# Fitting a nanobody to a Pedobacter DUF4174 protein

A surface that mixes hydrophobic and charged side chains poses a double problem: a binder must cover the nonpolar groups without stranding the charges beside them. The site considered here, on a DUF4174 domain-containing protein from Pedobacter, is such a surface, spread across helices, strands and loops. None of these binders was made or assayed, so all structures and binding effects are predictions.

Target sequence: MPILSLLIFVFSFGCYPPQFRDYREVILLAPHKEDATYIRQLQVLKADEKGLAERDIKLSTYFFDEGLPKEQLKLITKPHTFTIILLGKDGGEKYRSHQISSLNTLYKIIDVMPMRRAEMGK

Starting nanobody: EVQLQASGGGLVQAGGSLRLSCAASGRTGSTYTYAWFRQAPGKEREFVTAINWLFGSTSYTDSVKGRFTISRDNAKNTVYLEMNSLKPEDTAVYYCATRQPYLGKLLRKPEDYDYWGQGTQVTVSS

Predicted complex (target, then binder):
């Protein structure tokens, strides 16, 4: 009776299932909350609340002067520097910049992703 | 990793006014949505109001519309509840709450919020 053997065999051949979140994440890193680049980037994001929500975007912000959580320390490639990062629903990094990023730049990257195309019925 | 301190409660006569404060500390850069809930004796905790300070949207339960105003001072990391035309029915412990980032309609259920302050008592005498 090989039910246990079948389960072991399935685990042995399969990739683990993808760990998908129900959101994509835009992460902003900045020296402090008064940083001019951070404020300008927020203004860009505020211009299209609906477009961000339609794409299930969670906006997370971390300030170097407050310290980053341990699990976010690996995001730092240039300390004390404005950084925008885009993570897909799989948690993978899809985009990074130390400069202001437009909504068009972010949406071009998101809208070609297979999961996003499925959400749009494509 | 976010701490909330609610204050400003007290005893006030019907028709009076009070301002509650909710001071936030810790990692507040991503806490865009703040809410006030209240709990009267023998009742469930109920939604009063919420603000998303990033996009400026607000939401109010019907019984407080026009009387209560939620606002935020970003420099002080403090959310305020201005309560005017107070009624005995407003008597409750008031709680402030916040959550991890979420873009969407303002959430009205207690289970939607991740961090809670200790309550502050508001008592409105007739």
């Amino acid at each position: 009776m090989p039910i246990l053997s079948l389960l072991i065999f399935v685990f042995s051949f399969g990739c683990y299932p993808p760990q998908f979140r129900d959101y994509r994440e835009v992460i902003l890193l900045a020296p402090h909350k008064e940083d001019a680049t951070y404020i300008r980037q927020l203004q860009v994001l505020k211009a299209d609340e609906k477009g961000l929500a339609e794409r299930d975007i969670k906006l997370s912000t971390y300030f170097f002067d407050e310290g980053l959580p341990k699990e976010q320390l690996k995001l730092i490639t240039k300390p004390h520097t404005f950084t925008i990062i885009l993570l897909g629903k799989d948690g993978g990094e899809k985009y990074r910049s130390h400069q202001i990023s437009s909504l068009n730049t972010l949406y071009k990257i998101i809208d070609v992703m297979p999961m996003r195309r499925a959400e749009m019925g494509k | 990793e976010v701490q909330l301190q609610a204050s400003g409660g007290g005893l006030v006569q019907a028709g009076g006014s009070l301002r509650l404060s909710c001071a936030a500390s810790g990692r507040t850069g991503s806490t865009y949505t703040y809410a006030w809930f209240r709990q009267a004796p023998g009742k469930e905790r109920e939604f009063v109001t919420a603000i998303n300070w990033l996009f400026g949207s607000t939401s109010y339960t019907d019984s407080v519309k026009g009387r209560f105003t939620i606002s935020r001072d970003n420099a002080k990391n403090t959310v305020y509840l201005e309560m005017n035309s107070l009624k005995p029915e407003d008597t409750a412990v008031y709680y402030c709450a916040t959550r991890q980032p979420y873009l969407g309609k303002l959430l009205r259920k207690p289970e939607d919020y991740d961090y809670w302050g200790q309550g502050t008592q508001v008592t409105v005498s007739s």

Numbering is sequential along each chain and follows no antibody scheme. At the start, the binder's CDR1 lay against target L59, T61, G67 and P69. In CDR2, L54 and F55 covered the helical stretch from target L42 to L52, while P101 and L103 of CDR3 reached target L52 and I57 to L59. The framework hydrogen-bonded to target K33. Each mutant was built from, and compared with, the best design so far, called the working design.

## G29→W/R99→V/Y102→I

The G29→W/R99→V/Y102→I mutant was predicted to bind far better and became the working design. The binder's I102 packed against target Y23, whereas Y102 had had no steady partner. Neither W29 nor V99 made lasting contact. The pose shifted: binder S30 and Y32 lost their hold on the target strand, and T28 engaged target K33, F63 and E66. No single change could be credited.

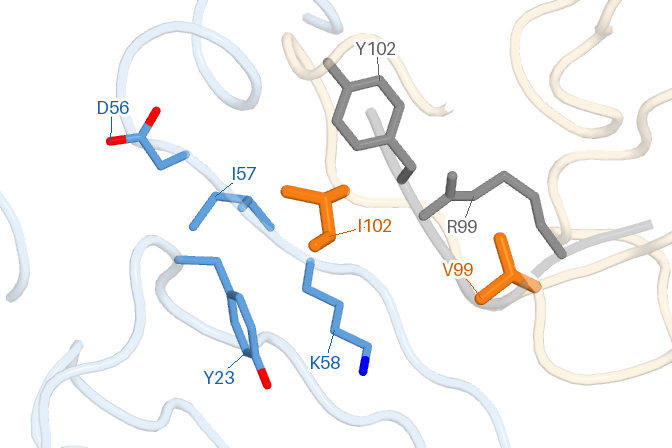
Y102→I and R99→V with target Y23, D56, I57 and K58; in the close-ups, old side chains are gray, new ones orange and target residues blue. These views use one predicted model apiece and draw its polar contacts as dashes; the description keeps to bonds found in a majority of the models.

## F55→V/G104→A

Engineered into the working design, F55→V/G104→A greatly loosened predicted binding, leaving no reliable pose. The binder's F55 had rested on target K46 and E49, and G104 had grazed A53. Valine may have been too short to cover the helix, or alanine may have crowded the loop.

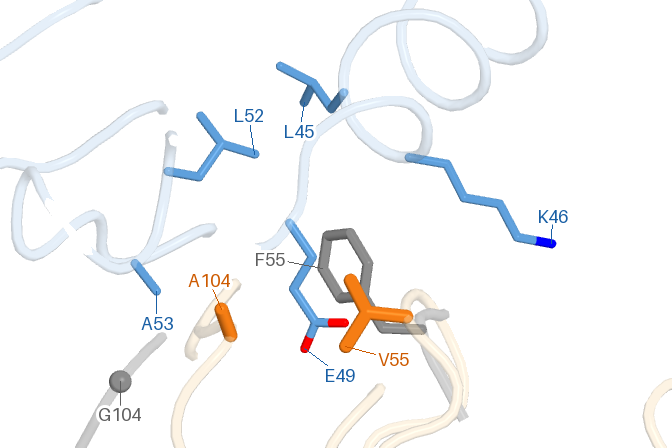
F55→V/G104→A, overlaid on the earlier pose, with target L45, K46, E49, L52 and A53.

## L54→I

L54→I was a probable impairment, and a large one. Isoleucine kept leucine's contact with target L42 and added K46, but binder T31 came away from target L59. Branching nearer the backbone may have nudged the loops, though the contacts hardly explain so large a drop.

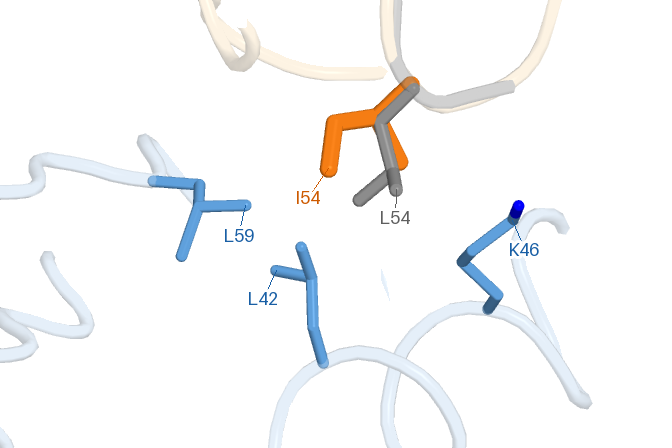
L54→I with target L42, K46 and L59.

## K105→I

Applied to the working design, K105→I strongly disfavored binding in the model, and no dependable pose emerged. The binder's lysine had only brushed target D22. Its charge may still have mattered near this acidic loop, since electrostatic attraction does not require close packing.

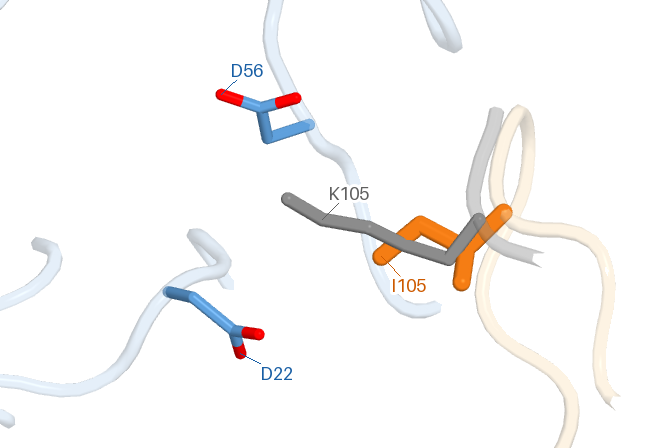
K105→I with target D22 and D56.

## F55→Y/S57→P/I102→K

If I had to sum up the prediction for F55→Y/S57→P/I102→K, it would be "much worse". The binder found no settled position. Its F55 had packed on target K46 and E49, S57 had hydrogen-bonded to E49, and I102 had met Y23. Proline removed a hydrogen-bond donor, while tyrosine and lysine brought polar groups to packing positions; any of these could have been responsible.

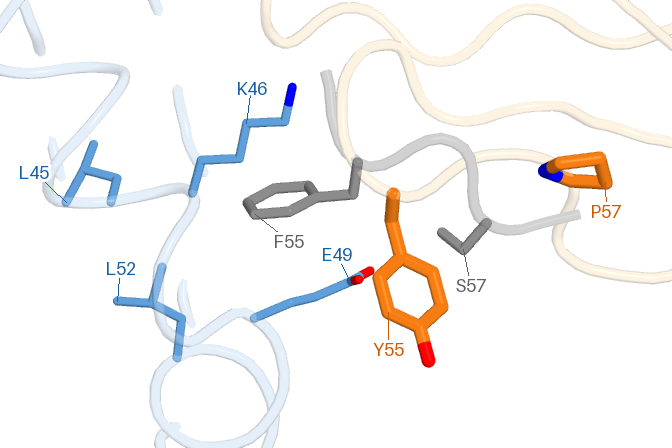
F55→Y and S57→P, overlaid on the earlier pose, with target L45, K46, E49 and L52.

## T31→Q/I102→D/K105→R

Within the binder, T31→Q/I102→D/K105→R sharply decreased predicted affinity, and the complex could not be placed with confidence. T31 had lain on target L59 and T61, I102 on Y23, and K105 near D22. Arginine conserved the charge, but aspartate put an acid near the target's acidic loop, one plausible cause among the three changes.

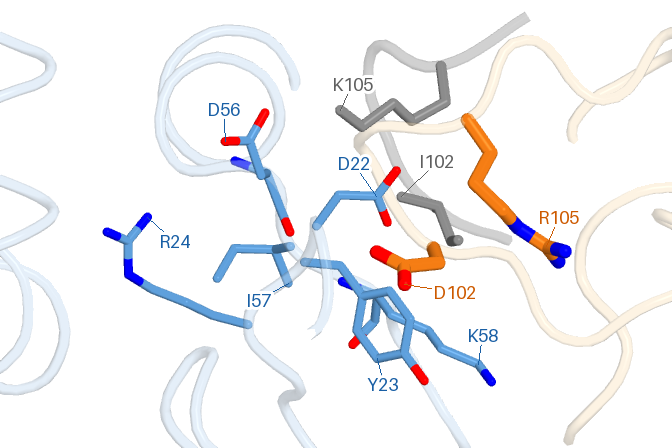
I102→D and K105→R, overlaid on the earlier pose, with target D22, Y23, R24 and D56 to K58.

## I102→A/L103→F/K105→H

For the I102→A/L103→F/K105→H mutant, modelled binding was far worse, with no credible pose. The binder's L103 had packed on target L52 and A53 and paired its backbone with I57. Phenylalanine may have been too bulky there. Alanine also shortened the side chain facing target Y23, and histidine largely removed the charge near D22.

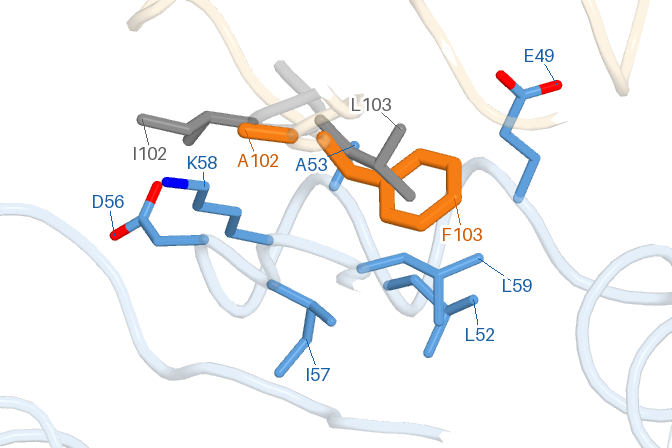
L103→F and I102→A with target E49, L52, A53 and D56 to L59.

## T28→R

Introducing T28→R was predicted to loosen binding greatly. Threonine had packed on target K33 and F63 and hydrogen-bonded to E66. Arginine kept the backbone bond to E66 but reached toward T61 and Y62 instead, and binder R27 left target P69. The long side chain apparently traded a compact fit for a poorer one.

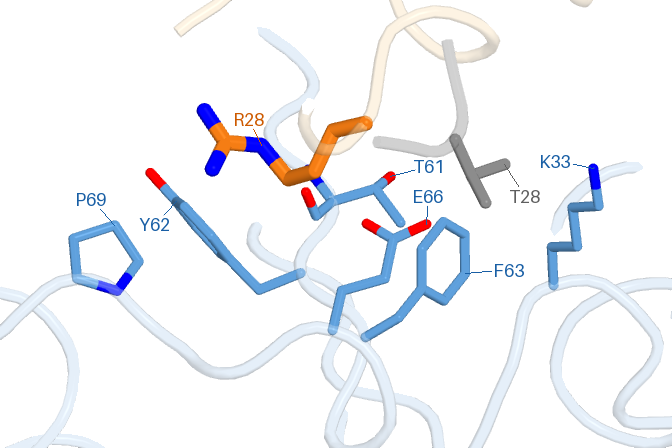
T28→R with target K33, T61, Y62, F63, E66 and P69.

## L103→N

L103→N probably impaired binding severely, and no trustworthy pose remained. Asparagine is close to leucine in size, but its amide is a poor partner for target L52 and A53. This lone change suggested that the binder needed a nonpolar side chain here.

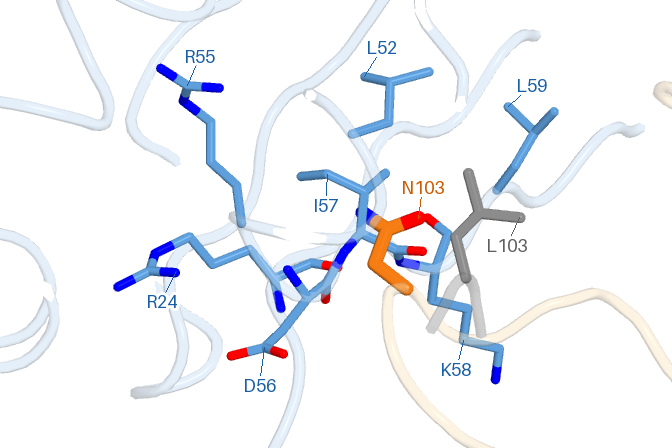
L103→N, overlaid on the earlier pose, with target R24, L52 and R55 to L59.

## T31→S

In the working design, T31→S was about neutral for predicted binding and was not kept. Threonine had packed on target L59 and T61. Serine stayed against L59 and hydrogen-bonded to its backbone, perhaps offsetting the lost methyl group.

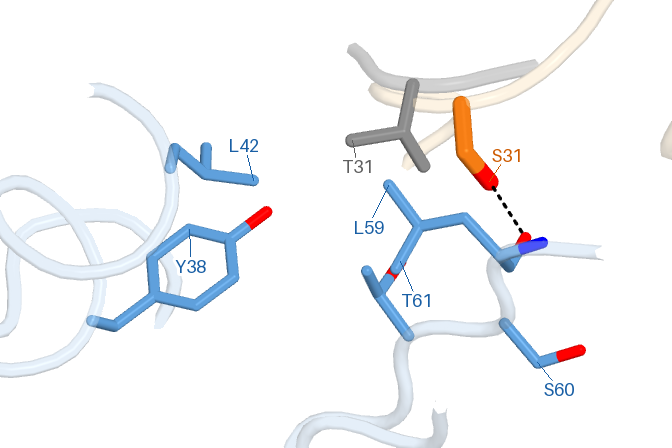
T31→S with target Y38, L42 and L59 to T61.

## L54→I/D112→I

In a word, L54→I/D112→I was predicted to be better, and it became the working design. The binder's I112 packed on target Y23, where aspartate had had no steady contact. I54 stayed on target L42 and made a backbone hydrogen bond to K46. Binder F55, Q100 and L103 gained target L59, K58 and E49 respectively, while T28 released K33 and E66.

Because L54→I alone had fared badly, D112→I was the likely source of the gain. It replaced an acid near the target's acidic loop with a side chain suited to an aromatic ring.

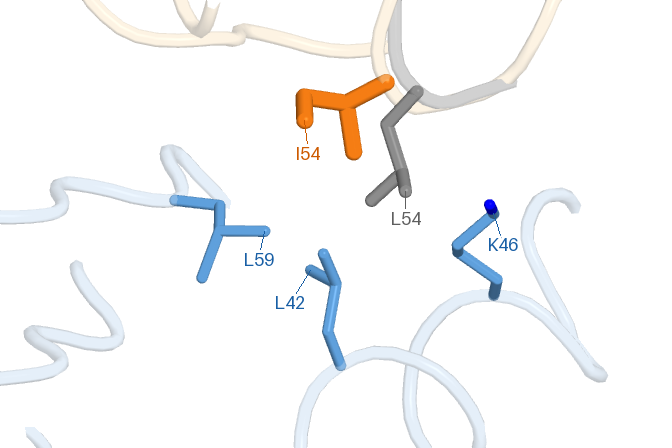
L54→I with target L42, K46 and L59.

## Y32→Q

The Y32→Q change increased the binder's computed affinity and was carried forward. Neither side chain touched the target steadily, so the effect was presumably indirect. Binder W29 now packed on target F63 and K105 formed a salt bridge with D56, although I102 left Y23. Removing the ring may have let the loops settle differently.

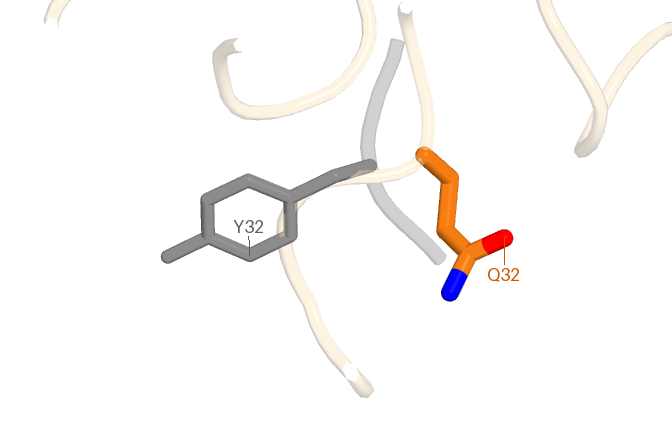
Y32→Q, with no target residue close enough to be drawn.

## R27→K

The R27→K mutant was expected to bind about as well as before and was set aside. Arginine had hydrogen-bonded to the backbone of target E66 and G67, whereas lysine merely skimmed E66. Those peripheral bonds seemed to contribute little.

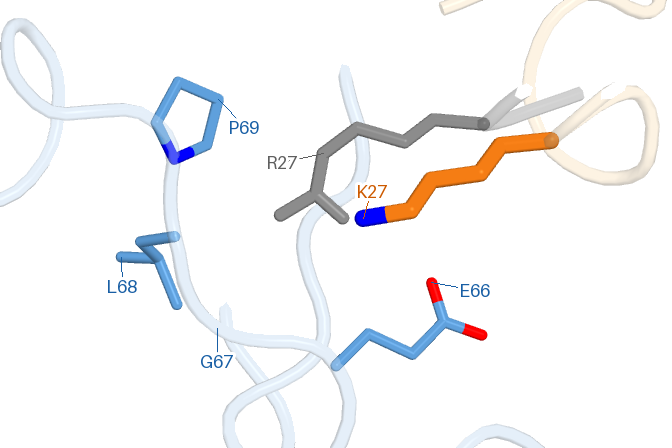
R27→K with target E66 to P69.

## G104→S/L106→R

Built into the working design, G104→S/L106→R greatly weakened predicted binding. The binder's G104 had scarcely reached target A53, and L106 had packed on D22, Y23 and D56. Serine hydrogen-bonded to D56, arginine formed salt bridges with D22 and D56, and binder L103 paired its backbone with target I57.

However, position 106 lost Y23, the arginine came close to the like charge of target K89, and binder K105 lost its bridge to D56. The new polar contacts apparently did not repay what they displaced.

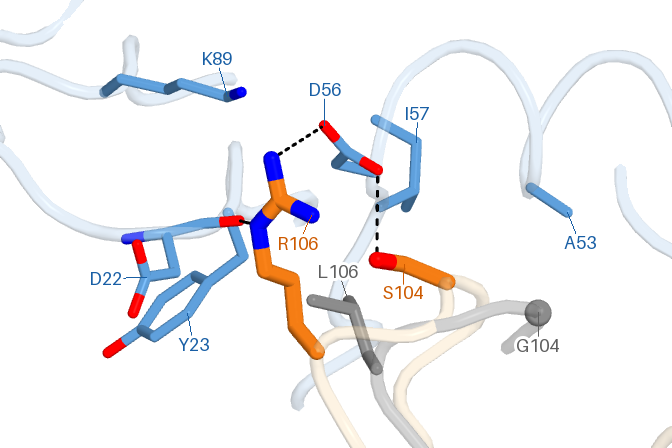
L106→R and G104→S with target D22, Y23, A53, D56, I57 and K89.

## Q100→R/E111→D

Q100→R/E111→D was a probable impairment. Arginine kept glutamine's hydrogen bond to the backbone of target T61, but its packing moved from K58 and S60 to S60 and Y62. Binder D114 lost its salt bridge with target K58, and R27 its bond to G67. D111, like E111, remained near target D22. A positive charge beside target K58 may have been the difficulty.

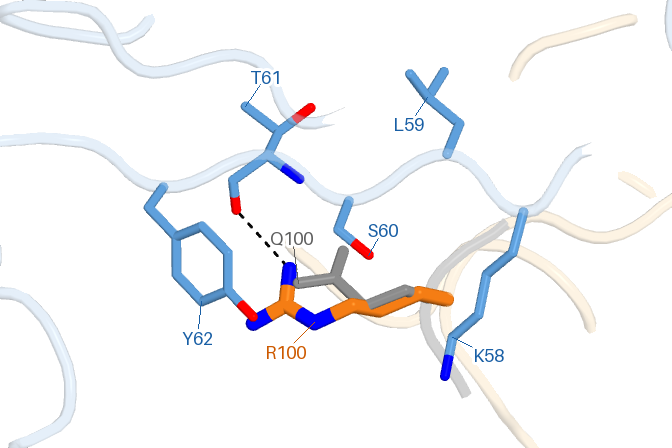
Q100→R with target K58 to Y62.

## I54→L/E111→D

Applied to the working design, I54→L/E111→D left predicted binding about level and was not adopted. Leucine made the same contacts as isoleucine with target L42 and K46, and the shorter acid withdrew from target D22. Unless the two effects cancelled, this pointed to Q100→R as the costly change in the previous mutant.

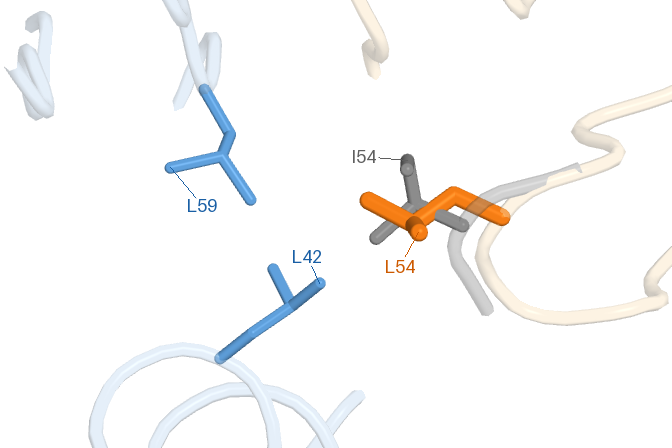
I54→L with target L42 and L59.

## W29→S

My one word for the W29→S prediction would be "worse". Tryptophan had packed on target F63 and E66. Serine still touched F63 and hydrogen-bonded to E66, while binder S30 gained bonds to target T61 and I102 regained Y23. The indole's broad surface was probably worth more than these additions.

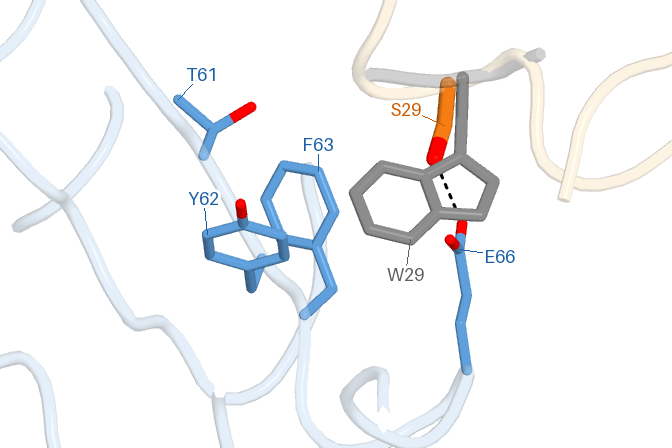
W29→S with target T61, Y62, F63 and E66.

## F55→H

Within the binder, F55→H greatly decreased modelled affinity, and no convincing pose survived. Phenylalanine had been nestled among target L45, K46, E49, L52 and L59. Histidine kept a ring, but a smaller and more polar one, presumably ill suited to these leucines.

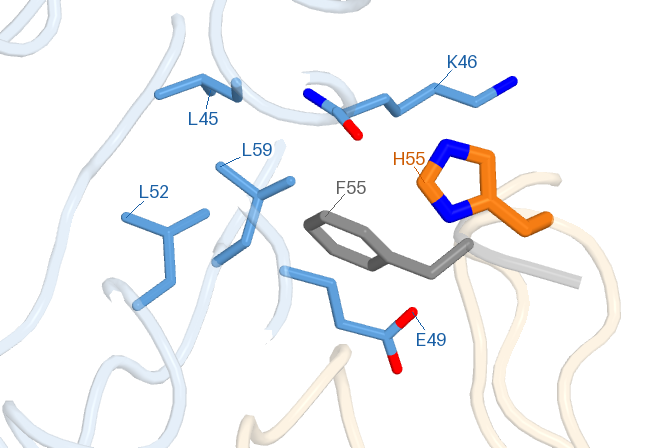
F55→H, overlaid on the earlier pose, with target L45, K46, E49, L52 and L59.

## The final design and the target's preferences

The best design overall carried G29→W/Y32→Q/L54→I/R99→V/Y102→I/D112→I. It was predicted to bind far better than the starting nanobody, with a confidently modelled interface.

Final nanobody: EVQLQASGGGLVQAGGSLRLSCAASGRTWSTQTYAWFRQAPGKEREFVTAINWIFGSTSYTDSVKGRFTISRDNAKNTVYLEMNSLKPEDTAVYYCATVQPILGKLLRKPEIYDYWGQGTQVTVSS

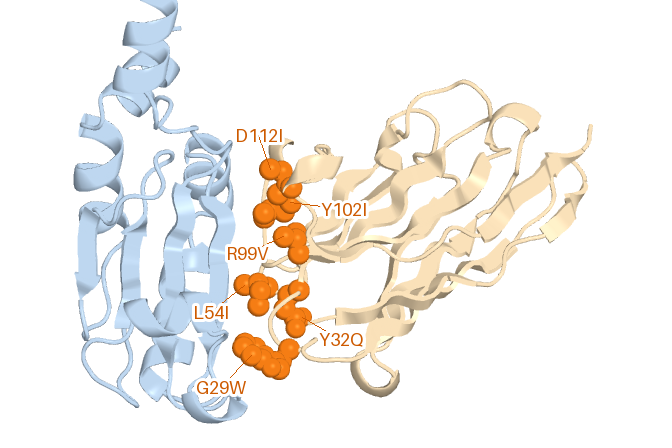
The final complex, with the target pale blue, the binder pale orange and side chains that differ from the start as orange spheres.

The predictions favored a nonpolar core, with binder F55 among target L45, L52 and L59, and binder L103 against L52 and A53. Beside it, position 54 covered target L42, accepting either leucine or isoleucine in the final setting. At the flanks, they favored tryptophan at binder position 29 against target F63, and aliphatic side chains at 106 and 112 against Y23.

Polar contacts framed this packing in the final model. Binder Q100 and P101 bonded to the backbone of the target strand, and S57 to target E49. Binder K105, K109 and D114 paired with target D56, D22 and K58 respectively. Of these charges, only K105 was tested alone, and the predictions favored keeping it. Positions 27 and 31 tolerated conservative changes.

The predictions argued against polar replacements at binder positions 55 and 103, serine at 29 and arginine at 28. Less certainly, since the changes came in combinations, they disfavored arginine at 100 or 106 and the loss of G104. Extra hydrogen bonds or salt bridges did not make up for lost nonpolar packing in these models.